# Shaping an antibody around a target tyrosine

A tyrosine stands out on the largely helical site of UPF0122 protein GX090_05970, from a Bacillota bacterium, with a glutamine beside it and acidic residues nearby. The binder facing it is an antibody Fv. All structures, and all gains, losses and ties reported here, are computational estimates rather than measurements.

Target sequence: MDNRTRLILLYDFYGPLLTDRQRELFELHHQYDLSLGEIAENFQISRQAVHDLLRRTVSQLHHYEEKLQLMVKHFQRQALLQQLEQALAGGNVDAARALAGQLKNS

Starting heavy and light chains: VH: QVQLQQPGAELVKPGTSMKLSCKASGYSLSRGGFHWVKQRPGQGLEWIGMIAYLSGPTKYNENFKSKATLTVDKSSSTAYMQFSSLTSEDSAVYYCVRLPSGYYYGSEYFDYWGQGTTLTVSS VL: DIVLTQSPASLAVSLGQRATISCRASESISNLGGREIHWYQQKPGQPPKLLIFRTSNLQSGIPVRFSGSGSRTDFTLTINPVEADDVATYYCHQSFRAPFTFGSGTKLEIK

Predicted starting complex, target first:
């Protein structure tokens, strides 16, 4: 998983906890692919200020994941669901039952 | 309720420039931007670009960078798309589109469409 | 650019049957399992109307016979059962990375 994709995933979970300015800058840079210089020109601030704001935003997203682990838990559950679907498709009832138990306790 | 008001039709000659308008109402404009989409007759949809309402940054589809300029008048809540030197290839329906109110996160789907302006470039 | 390839280009389905429309992305749409894929319905002379957002979320006012699924590169719109009002062209759309792109469309007809 590349860094951009990881950042967008963290943003999907924790974006609502950011300020309006942090969300705007994050989306302009990572989703709309504007350079730091383009953002700086439009916001009438220095390129370094844009970089510092984005760096703090990324740091904050990582901090929320460190504490809340919503992204890690989501992918763990998705992996179990995929295994459960495969067990059901193969008619393996015992495996499906065990995987359902793991999901229930996850 | 959000409304995006566009003129229904515009008829212009080749080589002229033209500014299409999109007036937003019934919507808090504290976040998001205006997007524009082109549809030629009987063909699919093509994203032209966006302009962020709060700050005014633009992002263009590379195919439209030399053709279109996006602007916003915040006082009238009106987005504009200006064409440089129109050709018959520019004849199409042009939709303005807004994102739902709220956070940028998870709201980059287009649930508010204008009725479209049919632009005809004819000599 | 992320290319979205829709199939089929046109589809004729009997009333009451299931219609399935595929959208394949040229790159993985890996945001929460491809949550940046959206589906629109367009009837002649009208703007597109949002049906499904973020792969599988049904837009308010859209009947439950519309559903979406998929992940990574493979996404599906399902209409079950098909009704006469469903005659339209359907587009998938990605908002994962600019430039945002649409599929070429699938025209649904009643046979």

Numbering runs sequentially along each chain. Initially, heavy His35, Met50 and Lys59 and light Ala98 and Phe100 surround that tyrosine, target Tyr32. Each variant is built on the current lead, the best design so far, and its replacements are carried forward only if it does better.

## The heavy loops and CDR-L3

How does predicted binding shift, if at all, with heavy P57F and light A98Q?

Prediction: It shifts sharply downward. Heavy Pro57, in CDR-H2, rests against target Leu28, Asn42 and Phe43, while light Ala98, in CDR-L3, touches target Tyr32 and shares a backbone hydrogen bond with target Gln31. The variant has no reliable bound structure. Both replacements add bulk, so crowding is plausible, but neither can be singled out.

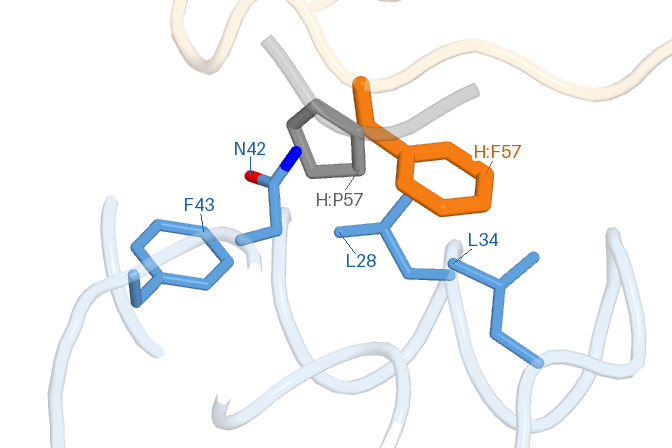
Heavy P57F near target Leu28, Leu34, Asn42 and Phe43, with the old side chain gray, the new one orange and target residues blue. These views use one predicted model apiece and draw its polar contacts as dashes; a bond that most other predictions lack is treated as absent in the text.

Is heavy Y105G predicted to bind more tightly or more loosely than the current lead?

Prediction: Neither; it binds about as well. Glycine gives up the contacts of this CDR-H3 ring with target Tyr11, Asp12 and Pro16. The binder repositions, and heavy Lys59 trades target Tyr32 for the backbone of target Asp33. The ring seems dispensable here.

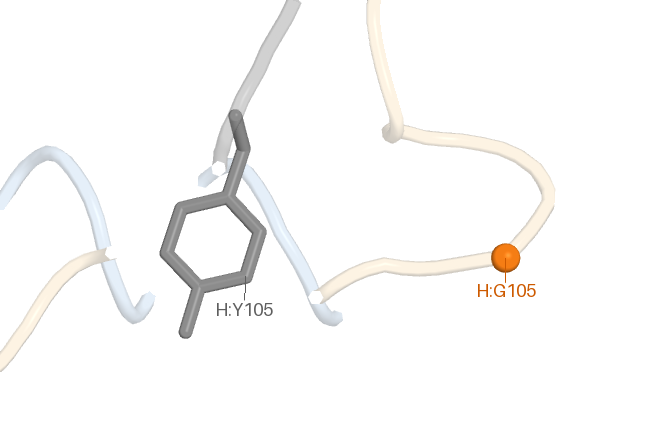
Heavy Y105G, with the old binder laid onto the new pose and no target residue close enough to draw.

Is predicted binding diminished with heavy Y103L and Y105F?

Prediction: No, it is about the same. Heavy Tyr103 lies against target Arg23, whereas leucine finds no steady partner. Heavy Phe105 now meets that arginine, keeps target Tyr11 and Pro16, and hydrogen-bonds through its backbone to target Glu27. One ring may be covering for the other.

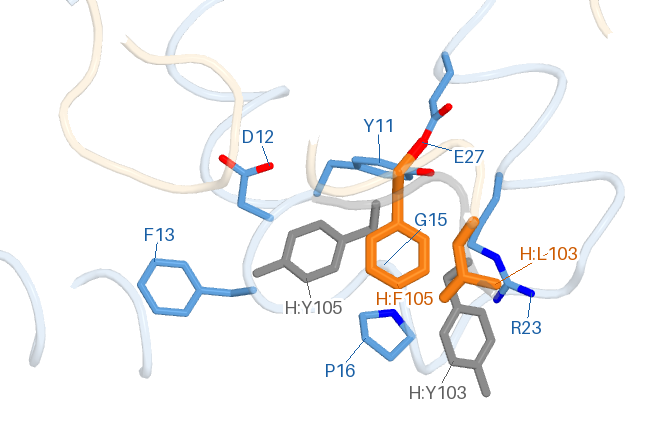
Heavy Y103L and Y105F near target Tyr11, Asp12, Phe13, Gly15, Pro16, Arg23 and Glu27.

Would one expect heavy Y103W with light A98H to bind less well than the current lead?

Prediction: Yes, weaker binding is expected. Larger rings replace the tyrosine beside target Arg23 and the alanine beside target Tyr32, and no dependable docking emerges. Light position 98 may be short of room, though the tryptophan could equally be responsible.

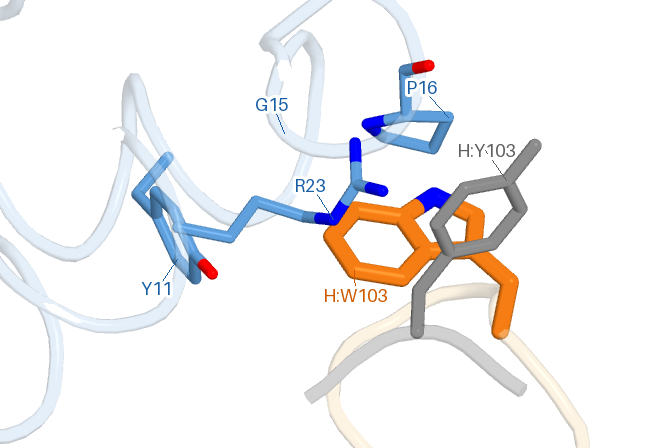
Heavy Y103W, laid onto the earlier design's pose, near target Tyr11, Gly15, Pro16 and Arg23.

Which way does predicted binding move with heavy Y103D alone?

Prediction: It moves downward. Aspartate might seem a natural partner for target Arg23, yet the binder's placement becomes uncertain. Since leucine is tolerated here alongside Y105F, the trouble may be added charge more than the missing ring: the target carries Asp12, Asp20, Glu24 and Glu27 in this region.

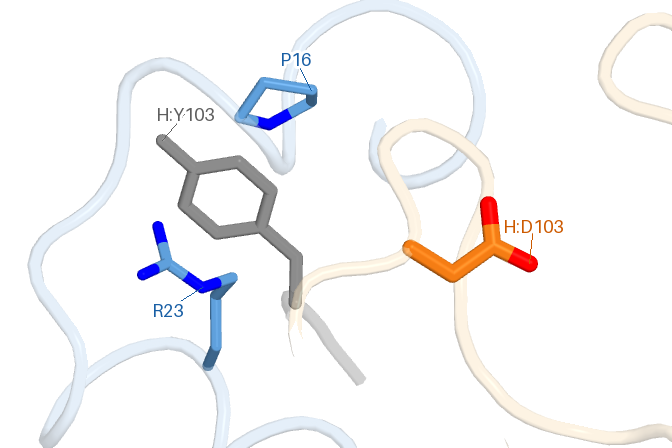
Heavy Y103D, laid onto the earlier design's pose, near target Pro16 and Arg23.

## The light chain and the target's first helix

Does light F96L tighten or loosen modelled binding?

Prediction: Neither, to any clear degree. Light Phe96, in CDR-L3, hydrogen-bonds to target Arg4 through its backbone. Leucine loses that bond and only grazes target Ile8, suggesting that neither ring nor bond is essential.

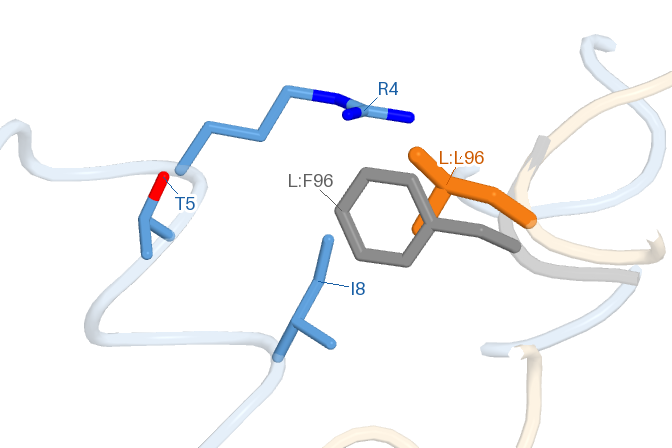
Light F96L near target Arg4, Thr5 and Ile8.

Does light N31K diminish computed binding?

Prediction: No, it is essentially unchanged. Neither asparagine nor lysine holds a steady target contact from this CDR-L1 position, so the new charge has no evident partner. The backbone bond between light Ala98 and target Gln31 disappears at no apparent cost.

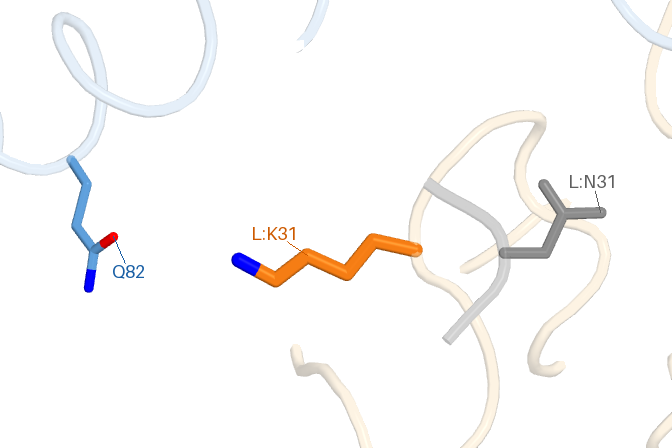
Light N31K near target Gln82, with the old binder laid onto the new pose.

Would one anticipate weaker binding from light S30Y with N31L?

Prediction: No, comparable binding is anticipated. Light Ser30 only brushes target Thr5 and Leu9; tyrosine settles against both, plus target Met1 and Phe75. Light Leu31 stays unengaged. Elsewhere, heavy Arg31 switches its salt bridge from target Glu27 to Asp20, and light Phe96 loses its bond to target Arg4. Covering more nonpolar surface brings no net gain, and the starting design remains the current lead.

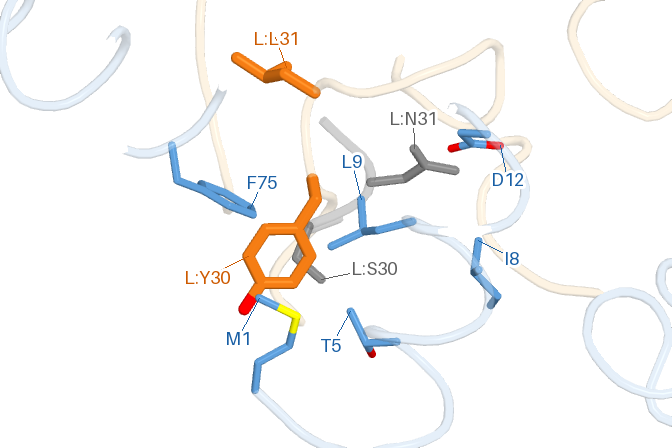
Light S30Y and N31L near target Met1, Thr5, Ile8, Leu9, Asp12 and Phe75.

## The central helix and its flanks

What happens to predicted binding with heavy A52F and S101R?

Prediction: It shifts upward, and this variant becomes the current lead. In CDR-H2, heavy Ala52 scarcely reaches target Glu24, but phenylalanine spreads over target Glu27, Leu28 and Tyr32. In CDR-H3, the unengaged serine becomes an arginine forming a salt bridge with target Glu27. The binder resettles, and heavy Glu108 no longer sits close to that same acid. Filling space and matching charge both make sense, but their shares cannot be separated.

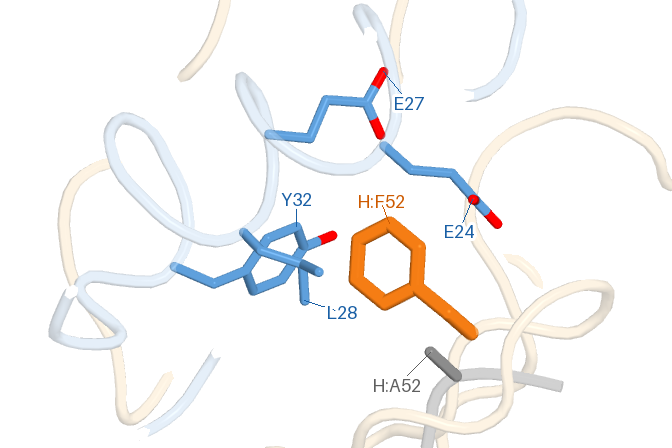
Heavy A52F near target Glu24, Glu27, Leu28 and Tyr32.

Is heavy K59W with Y105S expected to bind more tightly or more loosely than the current lead?

Prediction: Far more loosely. In the current lead, heavy Lys59 touches target Leu34 and heavy Tyr105 touches target His74; the variant yields no trustworthy complex. The earlier tolerance of glycine at heavy 105 casts suspicion on the bulky tryptophan, although it is never tested alone.

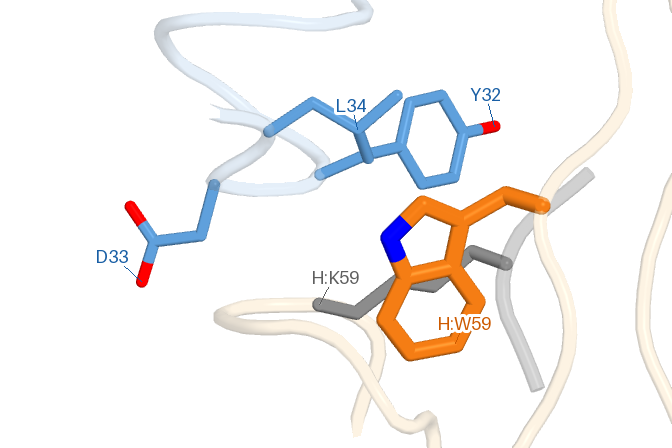
Heavy K59W near target Tyr32, Asp33 and Leu34.

Is predicted binding diminished with heavy S55Y and light L32M?

Prediction: Yes, it is diminished. Heavy Ser55, in CDR-H2, hydrogen-bonds to target Glu24 and touches target Phe43; tyrosine contacts both but loses the bond. In CDR-L1, methionine keeps target Leu9 and Phe75 but lets go of Thr5. As the binder moves, heavy His35 stops resting against target Tyr32 and heavy Phe52 leaves target Glu27. Either replacement could be disturbing the central fit.

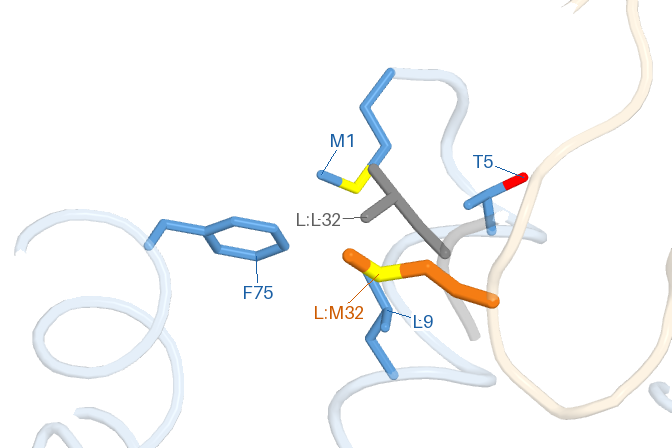
Light L32M near target Met1, Thr5, Leu9 and Phe75.

Would one expect light R97T to bind less well than the current lead?

Prediction: No, similar binding is expected. Light Arg97, in CDR-L3, forms a salt bridge with target Asp33 but also approaches the positive target Arg4. Threonine engages neither, so the lost attraction and the relieved repulsion may cancel.

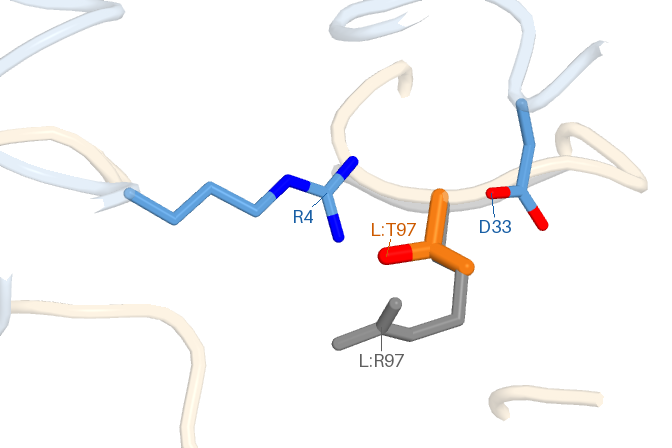
Light R97T near target Arg4 and Asp33.

How does heavy P57A affect computed binding?

Prediction: It shifts upward, and the replacement joins the current lead. Alanine keeps proline's contacts with target Leu28 and Asn42 but drops Phe43, so contacts alone do not explain the gain. A smaller residue with a freer backbone may let CDR-H2 settle, which would fit the poor showing of the pair containing P57F.

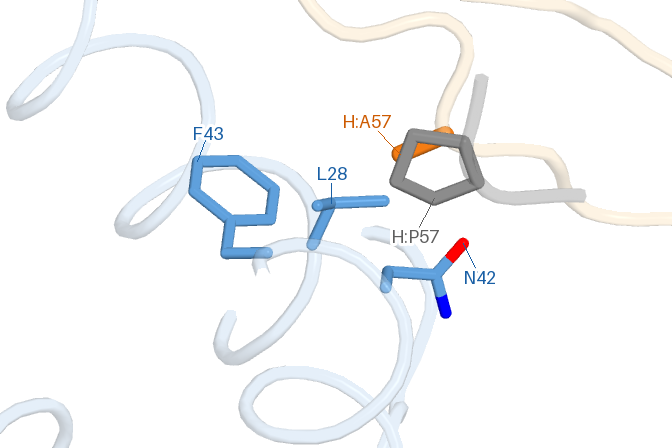
Heavy P57A near target Leu28, Asn42 and Phe43.

On this background, is heavy Y105G predicted to bind more tightly or more loosely?

Prediction: Neither; it binds about as well and is not kept. The tyrosine now lies against target Phe13 and Leu70, and glycine relinquishes both. A ring whose partners change from design to design is probably not an anchor.

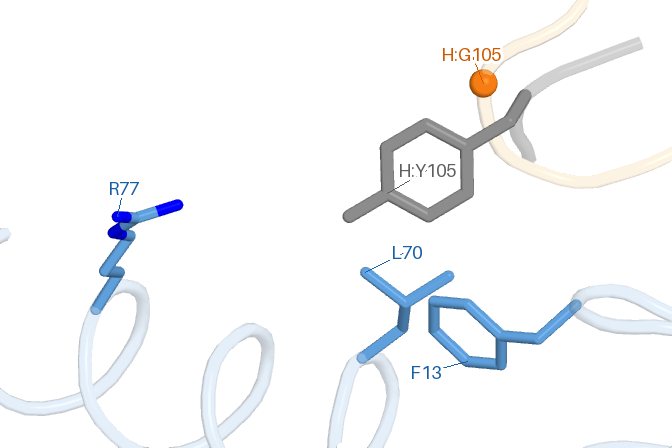
Heavy Y105G near target Phe13, Leu70 and Arg77.

Is predicted binding diminished with heavy G33E and E108I?

Prediction: No, it is greatly enhanced, and both replacements are kept. Neither original residue has a steady contact in the current lead. Heavy Glu33, in CDR-H1, now hydrogen-bonds to target Tyr32, while heavy Ile108, in CDR-H3, nestles against target Gln31 and Tyr32. The binder shifts and the CDR-H3 tyrosines change partners. Adding polar and nonpolar partners for the target tyrosine may outweigh the new glutamate's closeness to target Glu27, but neither replacement can take the credit alone.

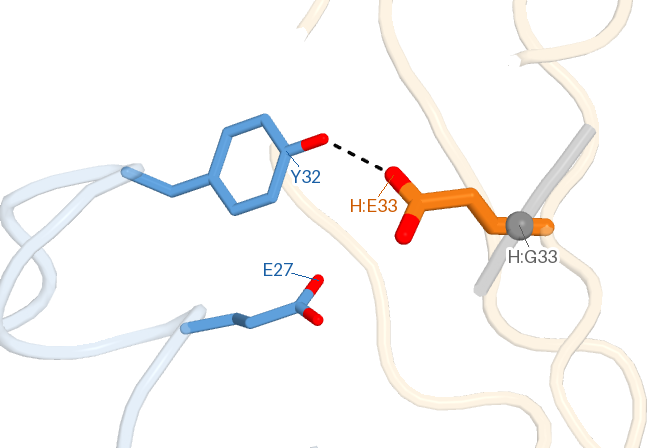
Heavy G33E near target Glu27 and Tyr32.

## The assembled interface

The best design carries heavy G33E, A52F, P57A, S101R and E108I, with the light chain unchanged. It is predicted to bind far better than the start, and its interface is modelled with confidence.

Final heavy and light chains: VH: QVQLQQPGAELVKPGTSMKLSCKASGYSLSRGEFHWVKQRPGQGLEWIGMIFYLSGATKYNENFKSKATLTVDKSSSTAYMQFSSLTSEDSAVYYCVRLPRGYYYGSIYFDYWGQGTTLTVSS VL: DIVLTQSPASLAVSLGQRATISCRASESISNLGGREIHWYQQKPGQPPKLLIFRTSNLQSGIPVRFSGSGSRTDFTLTINPVEADDVATYYCHQSFRAPFTFGSGTKLEIK

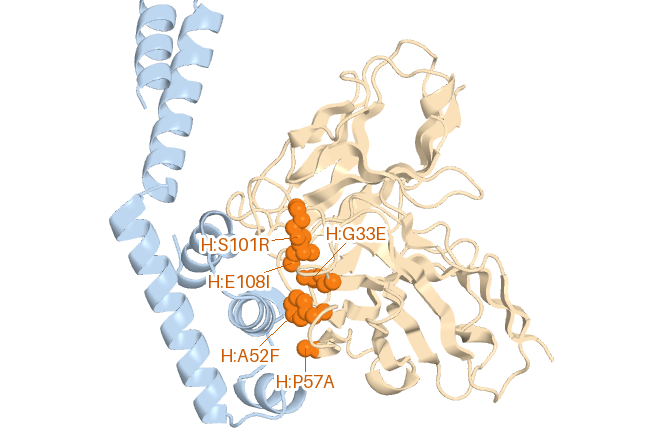
The whole final complex, with the target pale blue, the binder pale orange and side chains that differ from the start as orange spheres.

The predictions favor enclosing target Tyr32 with hydrogen-bonding side chains, heavy Glu33 and His35, and nonpolar ones, heavy Met50 and Ile108 and light Ala98 and Phe100. Beside it, they favor an aromatic ring at heavy 52 over target Glu24, Glu27 and Leu28, a serine at heavy 55 to bond with Glu24, and a small residue at heavy 57 facing target Asn42 and Phe43. Heavy Arg101 belongs to a favorable pair, but its salt bridge is absent from the final model, so its role is uncertain.

They disfavor aspartate at heavy 103 and, with the doubt that attends paired replacements, extra bulk at heavy 55, 57 and 59 or light 98. The replacements tried at light 30, 31, 96 and 97, and removing the ring at heavy 105, make little computed difference. Above all, the predictions favor a close, uncrowded fit around target Tyr32 over added contact at the edges.